Interviewer: The target is a DegT/DnrJ/EryC1/StrS family aminotransferase from Campylobacter sp. RM10537.

Target sequence: MNPYVEKRLNQLDYICKKRQENMQIYQKFLQHKFILHPEPNLKSIAWRYTFRYLGDREKLLERLRKVGIDCSSWYLPSHLIFEGKNQKNSEILSKELINLWCDEKMSKEQIKDNINIILSLL

Starting minibinder: PPEEMIRQAKRLGASVGQPLEIRRVSENTFRVILIDDDERWYPNIPESEFMEYIMELYEILKARQ

Structure prediction before any mutation:
């Protein structure tokens, strides 16, 4: 194997593993009756962890932003939009989704700190 | 009995258009899976709080009707 290609593949593998680990920490420790986690297909390469909040999503987003947690609410799964088969479900998800920054540069300690802050603001 | 509670929870979910799957994930904990098309979303709920959670979930989902 070309050494340059091997180095690139090793970097990608590290990124994927680290992001999966960070997502698993959110899934394991961000526990509340109104926080819904995706049942995992954790093989996707993503830099954001997405969950649903059944409480006041806008108020929680406001509180999180005030304390400096990088979060957003943008996301509609494109297959739901293209398939057109559940417009109401897409509308519900748009009101409940929260995305947290979850790239490979975040430490376990940063993720756990974010979890503690989120749980305190519910 | 847990099977009856699970059956009742699924019936309540169905009555508001929310299919549920419920699995025991530890001695004292249920996973309540909300099924939305091909996506699955869950909290883990202590068994002692299970029916209270189901009723709270039902009320939230009913209010969206």
């Amino acid at each position: 194997m070309n050494p340059y290609v091997e180095k690139r593949l090793n970097q990608l593998d590290y990124i994927c593993k680290k992001r999966q680990e960070n997502m698993q920490i959110y899934q394991k420790f961000l526990q509340h009756k109104f926080i819904l986690h995706p049942e995992p297909n954790l093989k996707s390469i993503a830099w954001r962890y997405t969950f649903r909040y059944l409480g006041d999503r806008e108020k929680l987003l406001e509180r999180l932003r005030k304390v400096g947690i990088d979060c957003s609410s943008w996301y509609l799964p494109s297959h739901l939009i293209f398939e057109g088969k559940n417009q109401k479900n897409s509308e519900i998800l748009s009101k409940e989704l929260i995305n947290l920054w979850c790239d490979e540069k975040m430490s376990k300690e940063q993720i756990k700190d974010n979890i503690n802050i989120i749980l305190s603001l519910l | 009995p847990p099977e009856e509670m699970i059956r009742q929870a699924k019936r309540l979910g169905a009555s508001v258009g929310q299919p549920l799957e419920i699995r025991r994930v530890s001695e004292n904990t249920f996973r309540v899976i909300l099924i939305d098309d091909d996506e699955r979303w869950y909290p883990n709920i202590p068994e002692s709080e299970f029916m209270e959670y189901i009723m709270e979930l039902y009320e939230i989902l009913k209010a969206r009707q």

Designer: Every structure and binding effect here, however plausible, is computed rather than measured.

Interviewer: The first step is Asp38Glu+Gln65Glu in the binder. Is predicted binding stronger or weaker?

Designer: Neither; about equal. Loop residue Asp38 only grazes the target's Lys85, and the longer glutamate finds no lasting partner. Position 65 has none before or after. The binder's Tyr42 gains a hydrogen bond to the target's Gln27, without evident benefit. The starting design remains the incumbent.

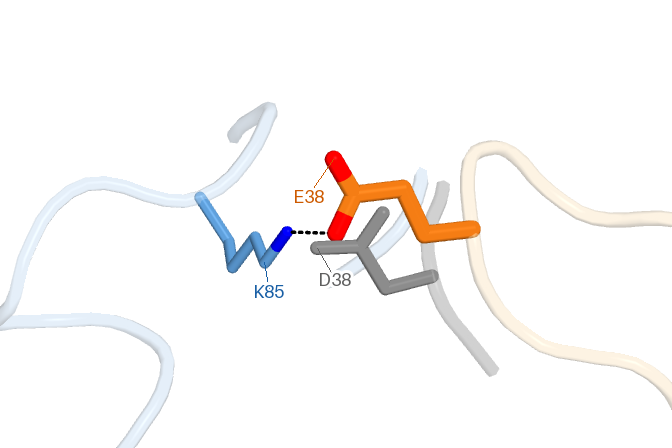
Asp38Glu near Lys85, with the old side chain gray, the new one orange and target residues blue. These views use one predicted model apiece and draw its polar contacts as dashes; some don't hold up in repeat predictions, and the text doesn't count them.

Interviewer: Summarise the expected binding consequence of Arg23Tyr+Arg64Trp.

Designer: Greatly reduced binding, with no reliable pose. Arg23, on the first strand, forms a salt bridge with the target's Glu39. Arg64, on the second helix, forms one with the target's Glu96, despite sitting near the like-charged Arg52. Neutral aromatics cannot replace those charge pairs, though either mutation could be responsible. Both arginines stay.

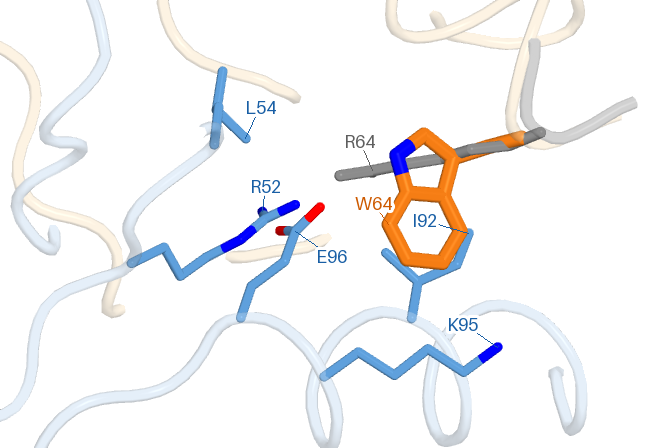
Arg64Trp laid onto the earlier pose, near the target's Arg52, Leu54 and Glu96.

Interviewer: Is modelled binding worse or better with Glu39Asp+Asn44Ser?

Designer: Worse, so the pair is dropped. On the binder's third strand, Glu39 brushes the target's Leu80 and Leu93, and Asn44 brushes its Gln31. The shorter replacements hold no steady contact, and the pose shifts. Such faint contacts do little to explain the loss.

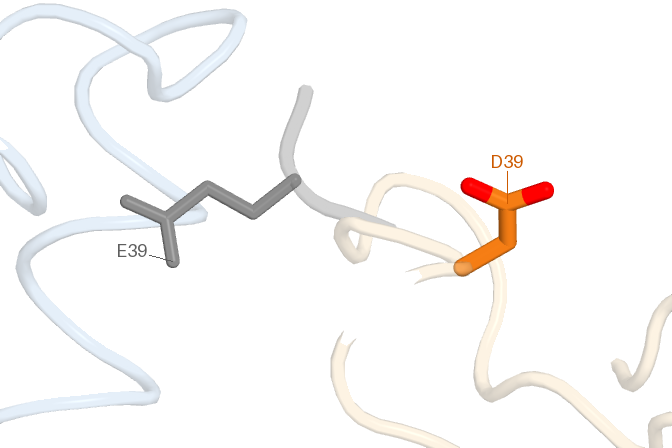
Glu39Asp, with the old binder laid onto the new pose and no target residue close enough to draw.

Interviewer: Pick the word for predicted binding with Phe30Leu+Leu34Phe: stronger or weaker?

Designer: Stronger, and this becomes the incumbent. Both sit on the second strand. Position 30 has no stable target contact either way. Leu34 hardly reaches the target's Leu36, whereas Phe34 packs against both Leu36 and Leu54. A larger ring plausibly covers that hydrophobic patch better, but neither mutation is tested alone. The binder's Tyr42 also gains a hydrogen bond to the target's Gln27, while its Arg40 loses a salt bridge to the target's Glu39.

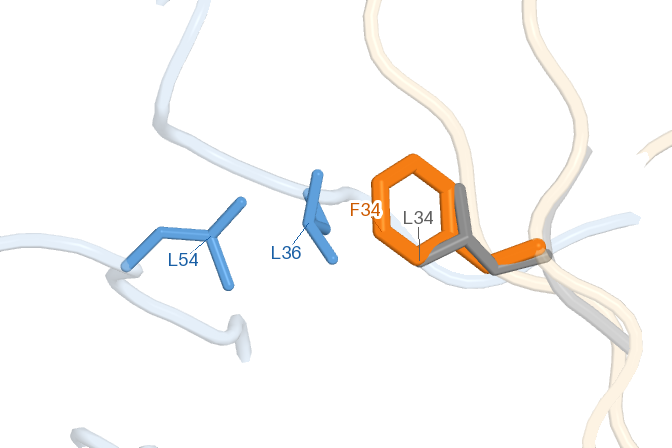
Leu34Phe beside the target's Leu36 and Leu54.

Interviewer: What is Pro43Val expected to do to binding?

Designer: Reduce it sharply, leaving no convincing pose. Pro43, on the third strand, rests against the target's Lys33 and Leu36. Valine is similarly small and hydrophobic, so I infer that proline's ring shape or its restraint on the backbone matters. Proline stays.

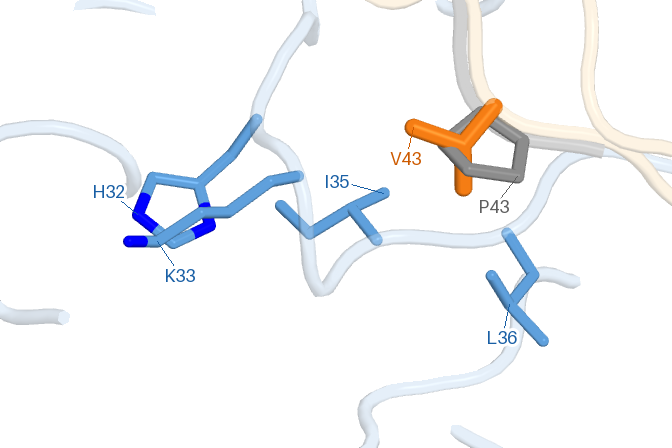
Pro43Val laid onto the earlier pose, near the target's His32, Lys33, Ile35 and Leu36.

Interviewer: Is binding predicted to be worse or better with Trp41Ile?

Designer: Far worse, and the binder cannot be placed with confidence. Trp41, on the same strand, packs against the target's Leu36, His37, Pro38, Phe51 and Arg52. Isoleucine keeps the hydrophobic character but probably cannot fill the space of a broad, flat indole. The incumbent holds.

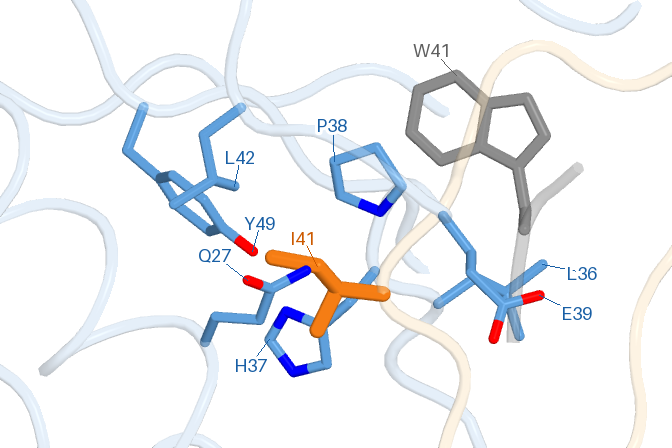
Trp41Ile laid onto the earlier pose, with target residues including Leu36, His37 and Pro38.

Interviewer: Does Asp37Gly+Arg64Asn make modelled binding stronger or weaker?

Designer: Much weaker, without a dependable pose. Loop residue Asp37 hydrogen-bonds to the target's Asn89. Arg64 bonds to the backbone of the target's Leu54 and pairs with its Glu96. Glycine removes a side chain and may loosen the loop, while asparagine lacks arginine's reach and charge. I cannot divide the blame, and neither is kept.

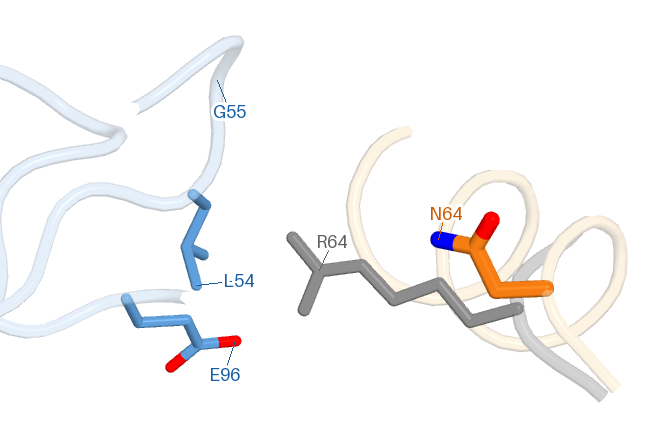
Arg64Asn laid onto the earlier pose, near the target's Leu54, Gly55 and Glu96.

Interviewer: Summarise the predicted effect of Tyr42Phe+Arg64Leu.

Designer: Severely reduced binding, with no trustworthy pose. Tyr42, on the third strand, pairs backbone to backbone with the target's His37, packs along His37, Pro38 and Glu39, and hydrogen-bonds to Gln27. Phenylalanine keeps the ring but lacks the hydroxyl, and leucine cannot make Arg64's polar contacts. Either loss may matter, and the incumbent stands.

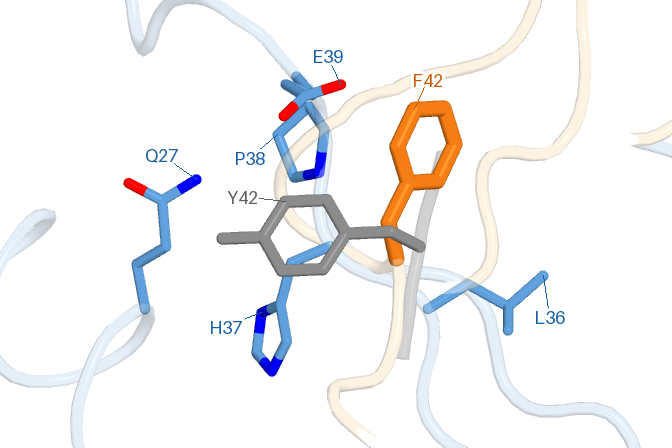
Tyr42Phe laid onto the earlier pose, near the target's Gln27, His37, Pro38 and Glu39.

Interviewer: Is computed binding worse or better with Asp36Asn?

Designer: Better, making it the new incumbent. Asp36, on the second strand, has a salt bridge with the target's Arg52. Asn36 hydrogen-bonds to that arginine instead and also packs against the target's Asn89. In the adjoining binder loop, Asp37 now packs on the target's Lys85 and Asn89, and Asp38 forms a salt bridge with Lys85. Removing one charge from this acidic stretch may let the loop settle while preserving a polar link to Arg52.

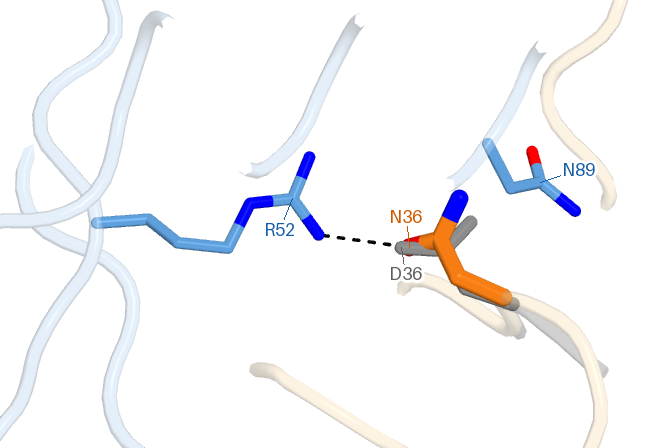
Asp36Asn beside the target's Arg52 and Asn89.

Interviewer: Stronger or weaker predicted binding for Arg40Ile?

Designer: Much weaker, so it is set aside. Like the arginine, isoleucine at this third-strand position packs on the target's Glu39 and bonds to its backbone. The losses lie elsewhere: the binder's Arg23 and Arg31 give up their salt bridges to that glutamate, and the binder's own Glu39 loses one to the target's Lys85. The binder's Arg64 gains packing on the target's Glu96, which does not compensate. Arg40 seems to support the surrounding charge network.

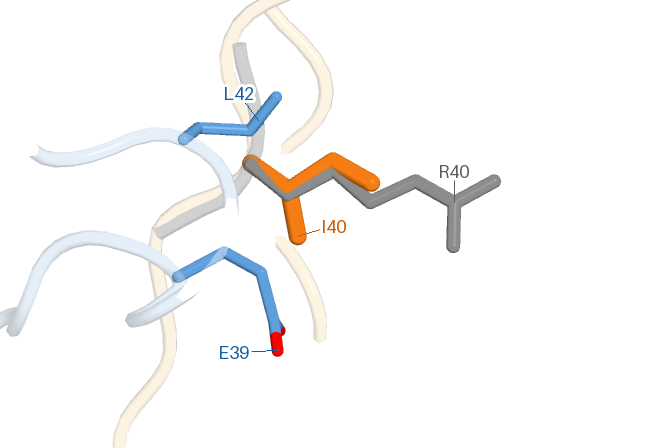
Arg40Ile beside the target's Glu39 and Leu42.

Interviewer: What is the expected binding consequence of Asp38Pro+Glu39Pro?

Designer: A large reduction, with no credible pose. Both binder residues form salt bridges with the target's Lys85, where the loop enters the third strand. Prolines remove those charges and constrain the backbone, and either effect could explain the result. The acidic pair stays.

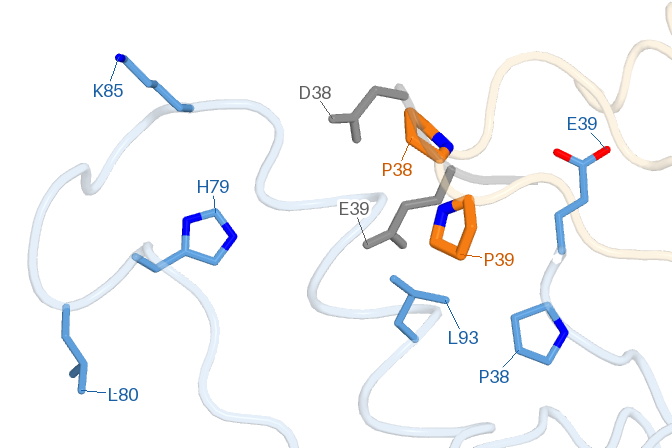
Asp38Pro+Glu39Pro laid onto the earlier pose, with target residues including Leu80, Lys85 and Leu93.

Interviewer: Is modelled binding worse or better with Glu56Arg?

Designer: Far worse. Glu56, on the second helix, forms a salt bridge with the target's Lys33 and packs on its Phe34. With arginine the pose shifts: residue 56 lies against the target's Ala46 and Trp47, and the binder's Glu39 loses its bridge to the target's Lys85. Putting a positive charge opposite a lysine probably disfavors the original arrangement. The incumbent is unchanged.

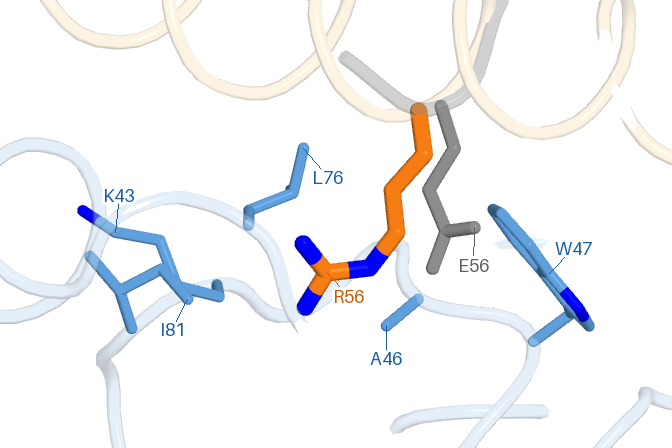
Glu56Arg, with the old binder laid onto the new pose, near target residues including Ala46 and Trp47.

Interviewer: Is Tyr42Leu predicted to bind more strongly or more weakly?

Designer: Much more weakly, and no clear pose emerges. In this incumbent, Tyr42 has no hydrogen bond to the target's Gln27, but still pairs with the backbone of His37 and lies along His37, Pro38 and Glu39. Leucine could make the same backbone bond, so the likely loss is the flat ring's packing. Tyrosine is retained.

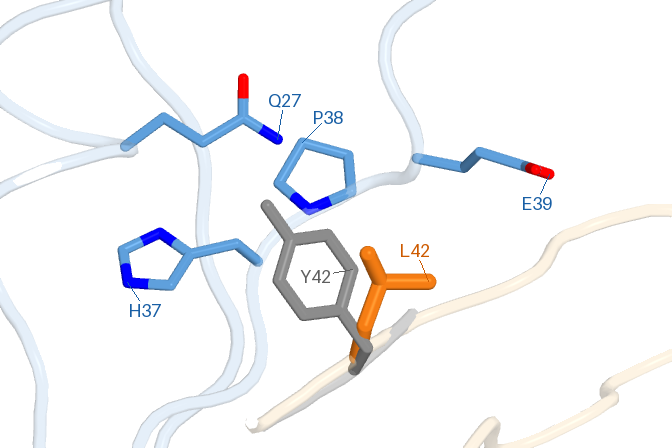
Tyr42Leu near the target's Gln27, His37, Pro38 and Glu39.

Interviewer: Summarise the computed binding effect of Glu56Lys.

Designer: Reduced binding, though less drastically than with arginine. Lysine keeps the packing on the target's Phe34 but loses the salt bridge to its Lys33. Both positive replacements do worse, which suggests that the negative charge matters beyond the packing. Glu56 stays.

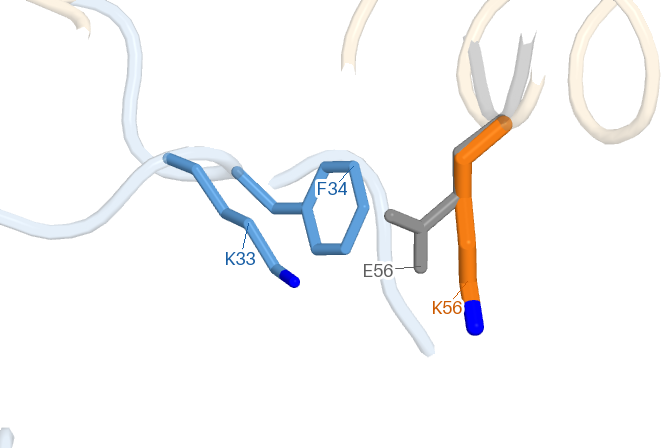
Glu56Lys beside the target's Lys33 and Phe34.

Interviewer: Is expected binding worse or better with Asp37Trp?

Designer: Worse, so it is not carried forward. Asp37 nestles against the target's Lys85, Asn86 and Asn89, hydrogen-bonding to Asn89 and to the backbone of Asn86. Tryptophan retains only the packing on Asn86, and the binder's Asp38 and Glu39 lose their bridges to the target's Lys85. This polar site appears to suit a small hydrogen-bond acceptor better than a bulky ring.

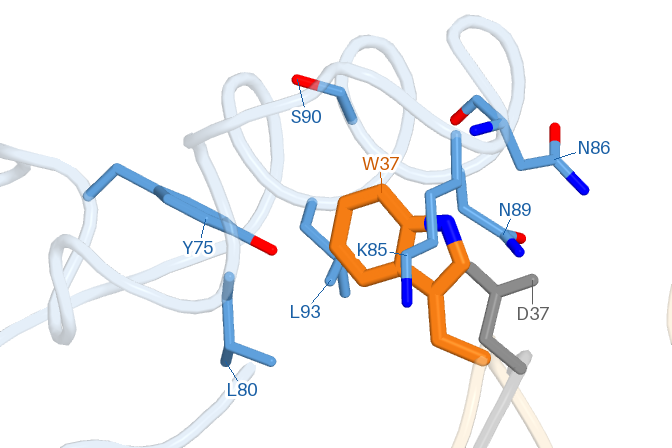
Asp37Trp among target residues including Lys85, Asn86 and Asn89.

Interviewer: Pick the word for predicted binding with Asn36Leu: stronger or weaker?

Designer: Weaker, by a wide margin, with no reliable pose. Leucine is close to asparagine in size but cannot accept the hydrogen bond from the target's Arg52. Aspartate and asparagine both engage that arginine, so a polar oxygen seems important here, and neutrality alone is not enough. Asn36 stays.

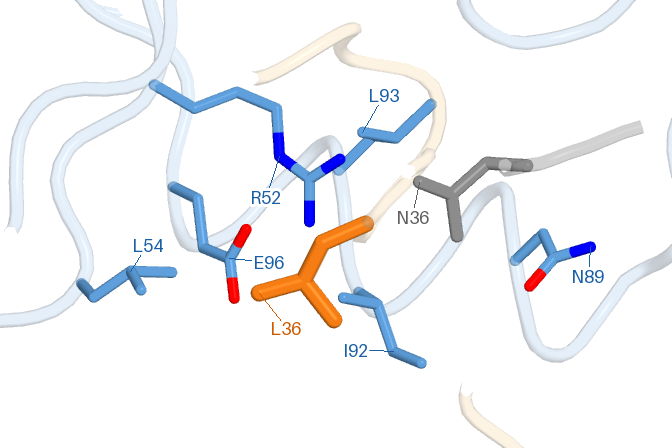
Asn36Leu laid onto the earlier pose, with target residues including Arg52 and Asn89.

Interviewer: Which design is best overall?

Designer: The one carrying Phe30Leu+Leu34Phe+Asp36Asn. It is predicted to bind far better than the start, with a confidently modelled interface.

Its sequence is: PPEEMIRQAKRLGASVGQPLEIRRVSENTLRVIFINDDERWYPNIPESEFMEYIMELYEILKARQ

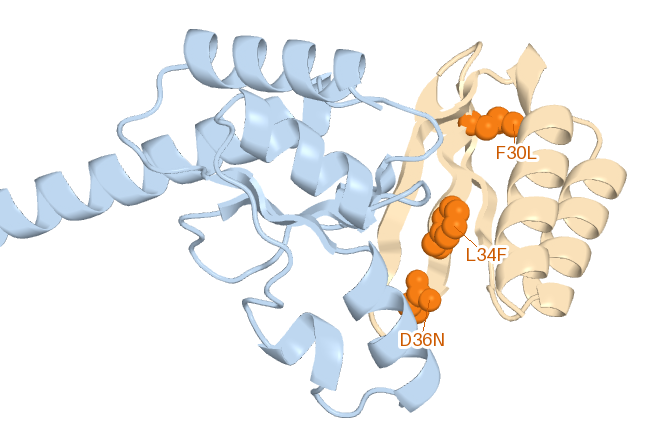
The final complex, with the target pale blue, the binder pale orange and side chains that differ from the start as orange spheres.

Interviewer: What does this target want from a binder?

Designer: The predictions favor a strand whose positions 40 and 42 pair with the target's backbone at Glu39 and His37. It needs a broad Trp41 against the target's Leu36, Pro38, Phe51 and Arg52, a flat Tyr42 alongside, and a rigid Pro43. Binder Phe34 covers the target's Leu36 and Leu54, though its benefit is seen only together with Leu30. From the helix, Tyr53 and Ile60 pack on the target's Phe34, but neither is varied.

Around that core, the predictions favor matched polar groups: a neutral amide at binder position 36 for the target's Arg52, small acidic Asp37 for its Asn86 and Asn89, acids at 38 and 39 for its Lys85, and Glu56 for its Lys33. Binder Arg23 and Arg31 meet the target's Glu39, apparently supported by Arg40, and Arg64 meets its Glu96, although positions 23 and 64 are only changed in paired mutations. The things to avoid are aliphatic replacements at 41 to 43, hydrophobic side chains at 36, 37 or 40, paired prolines at 38 and 39, and a positive charge at 56.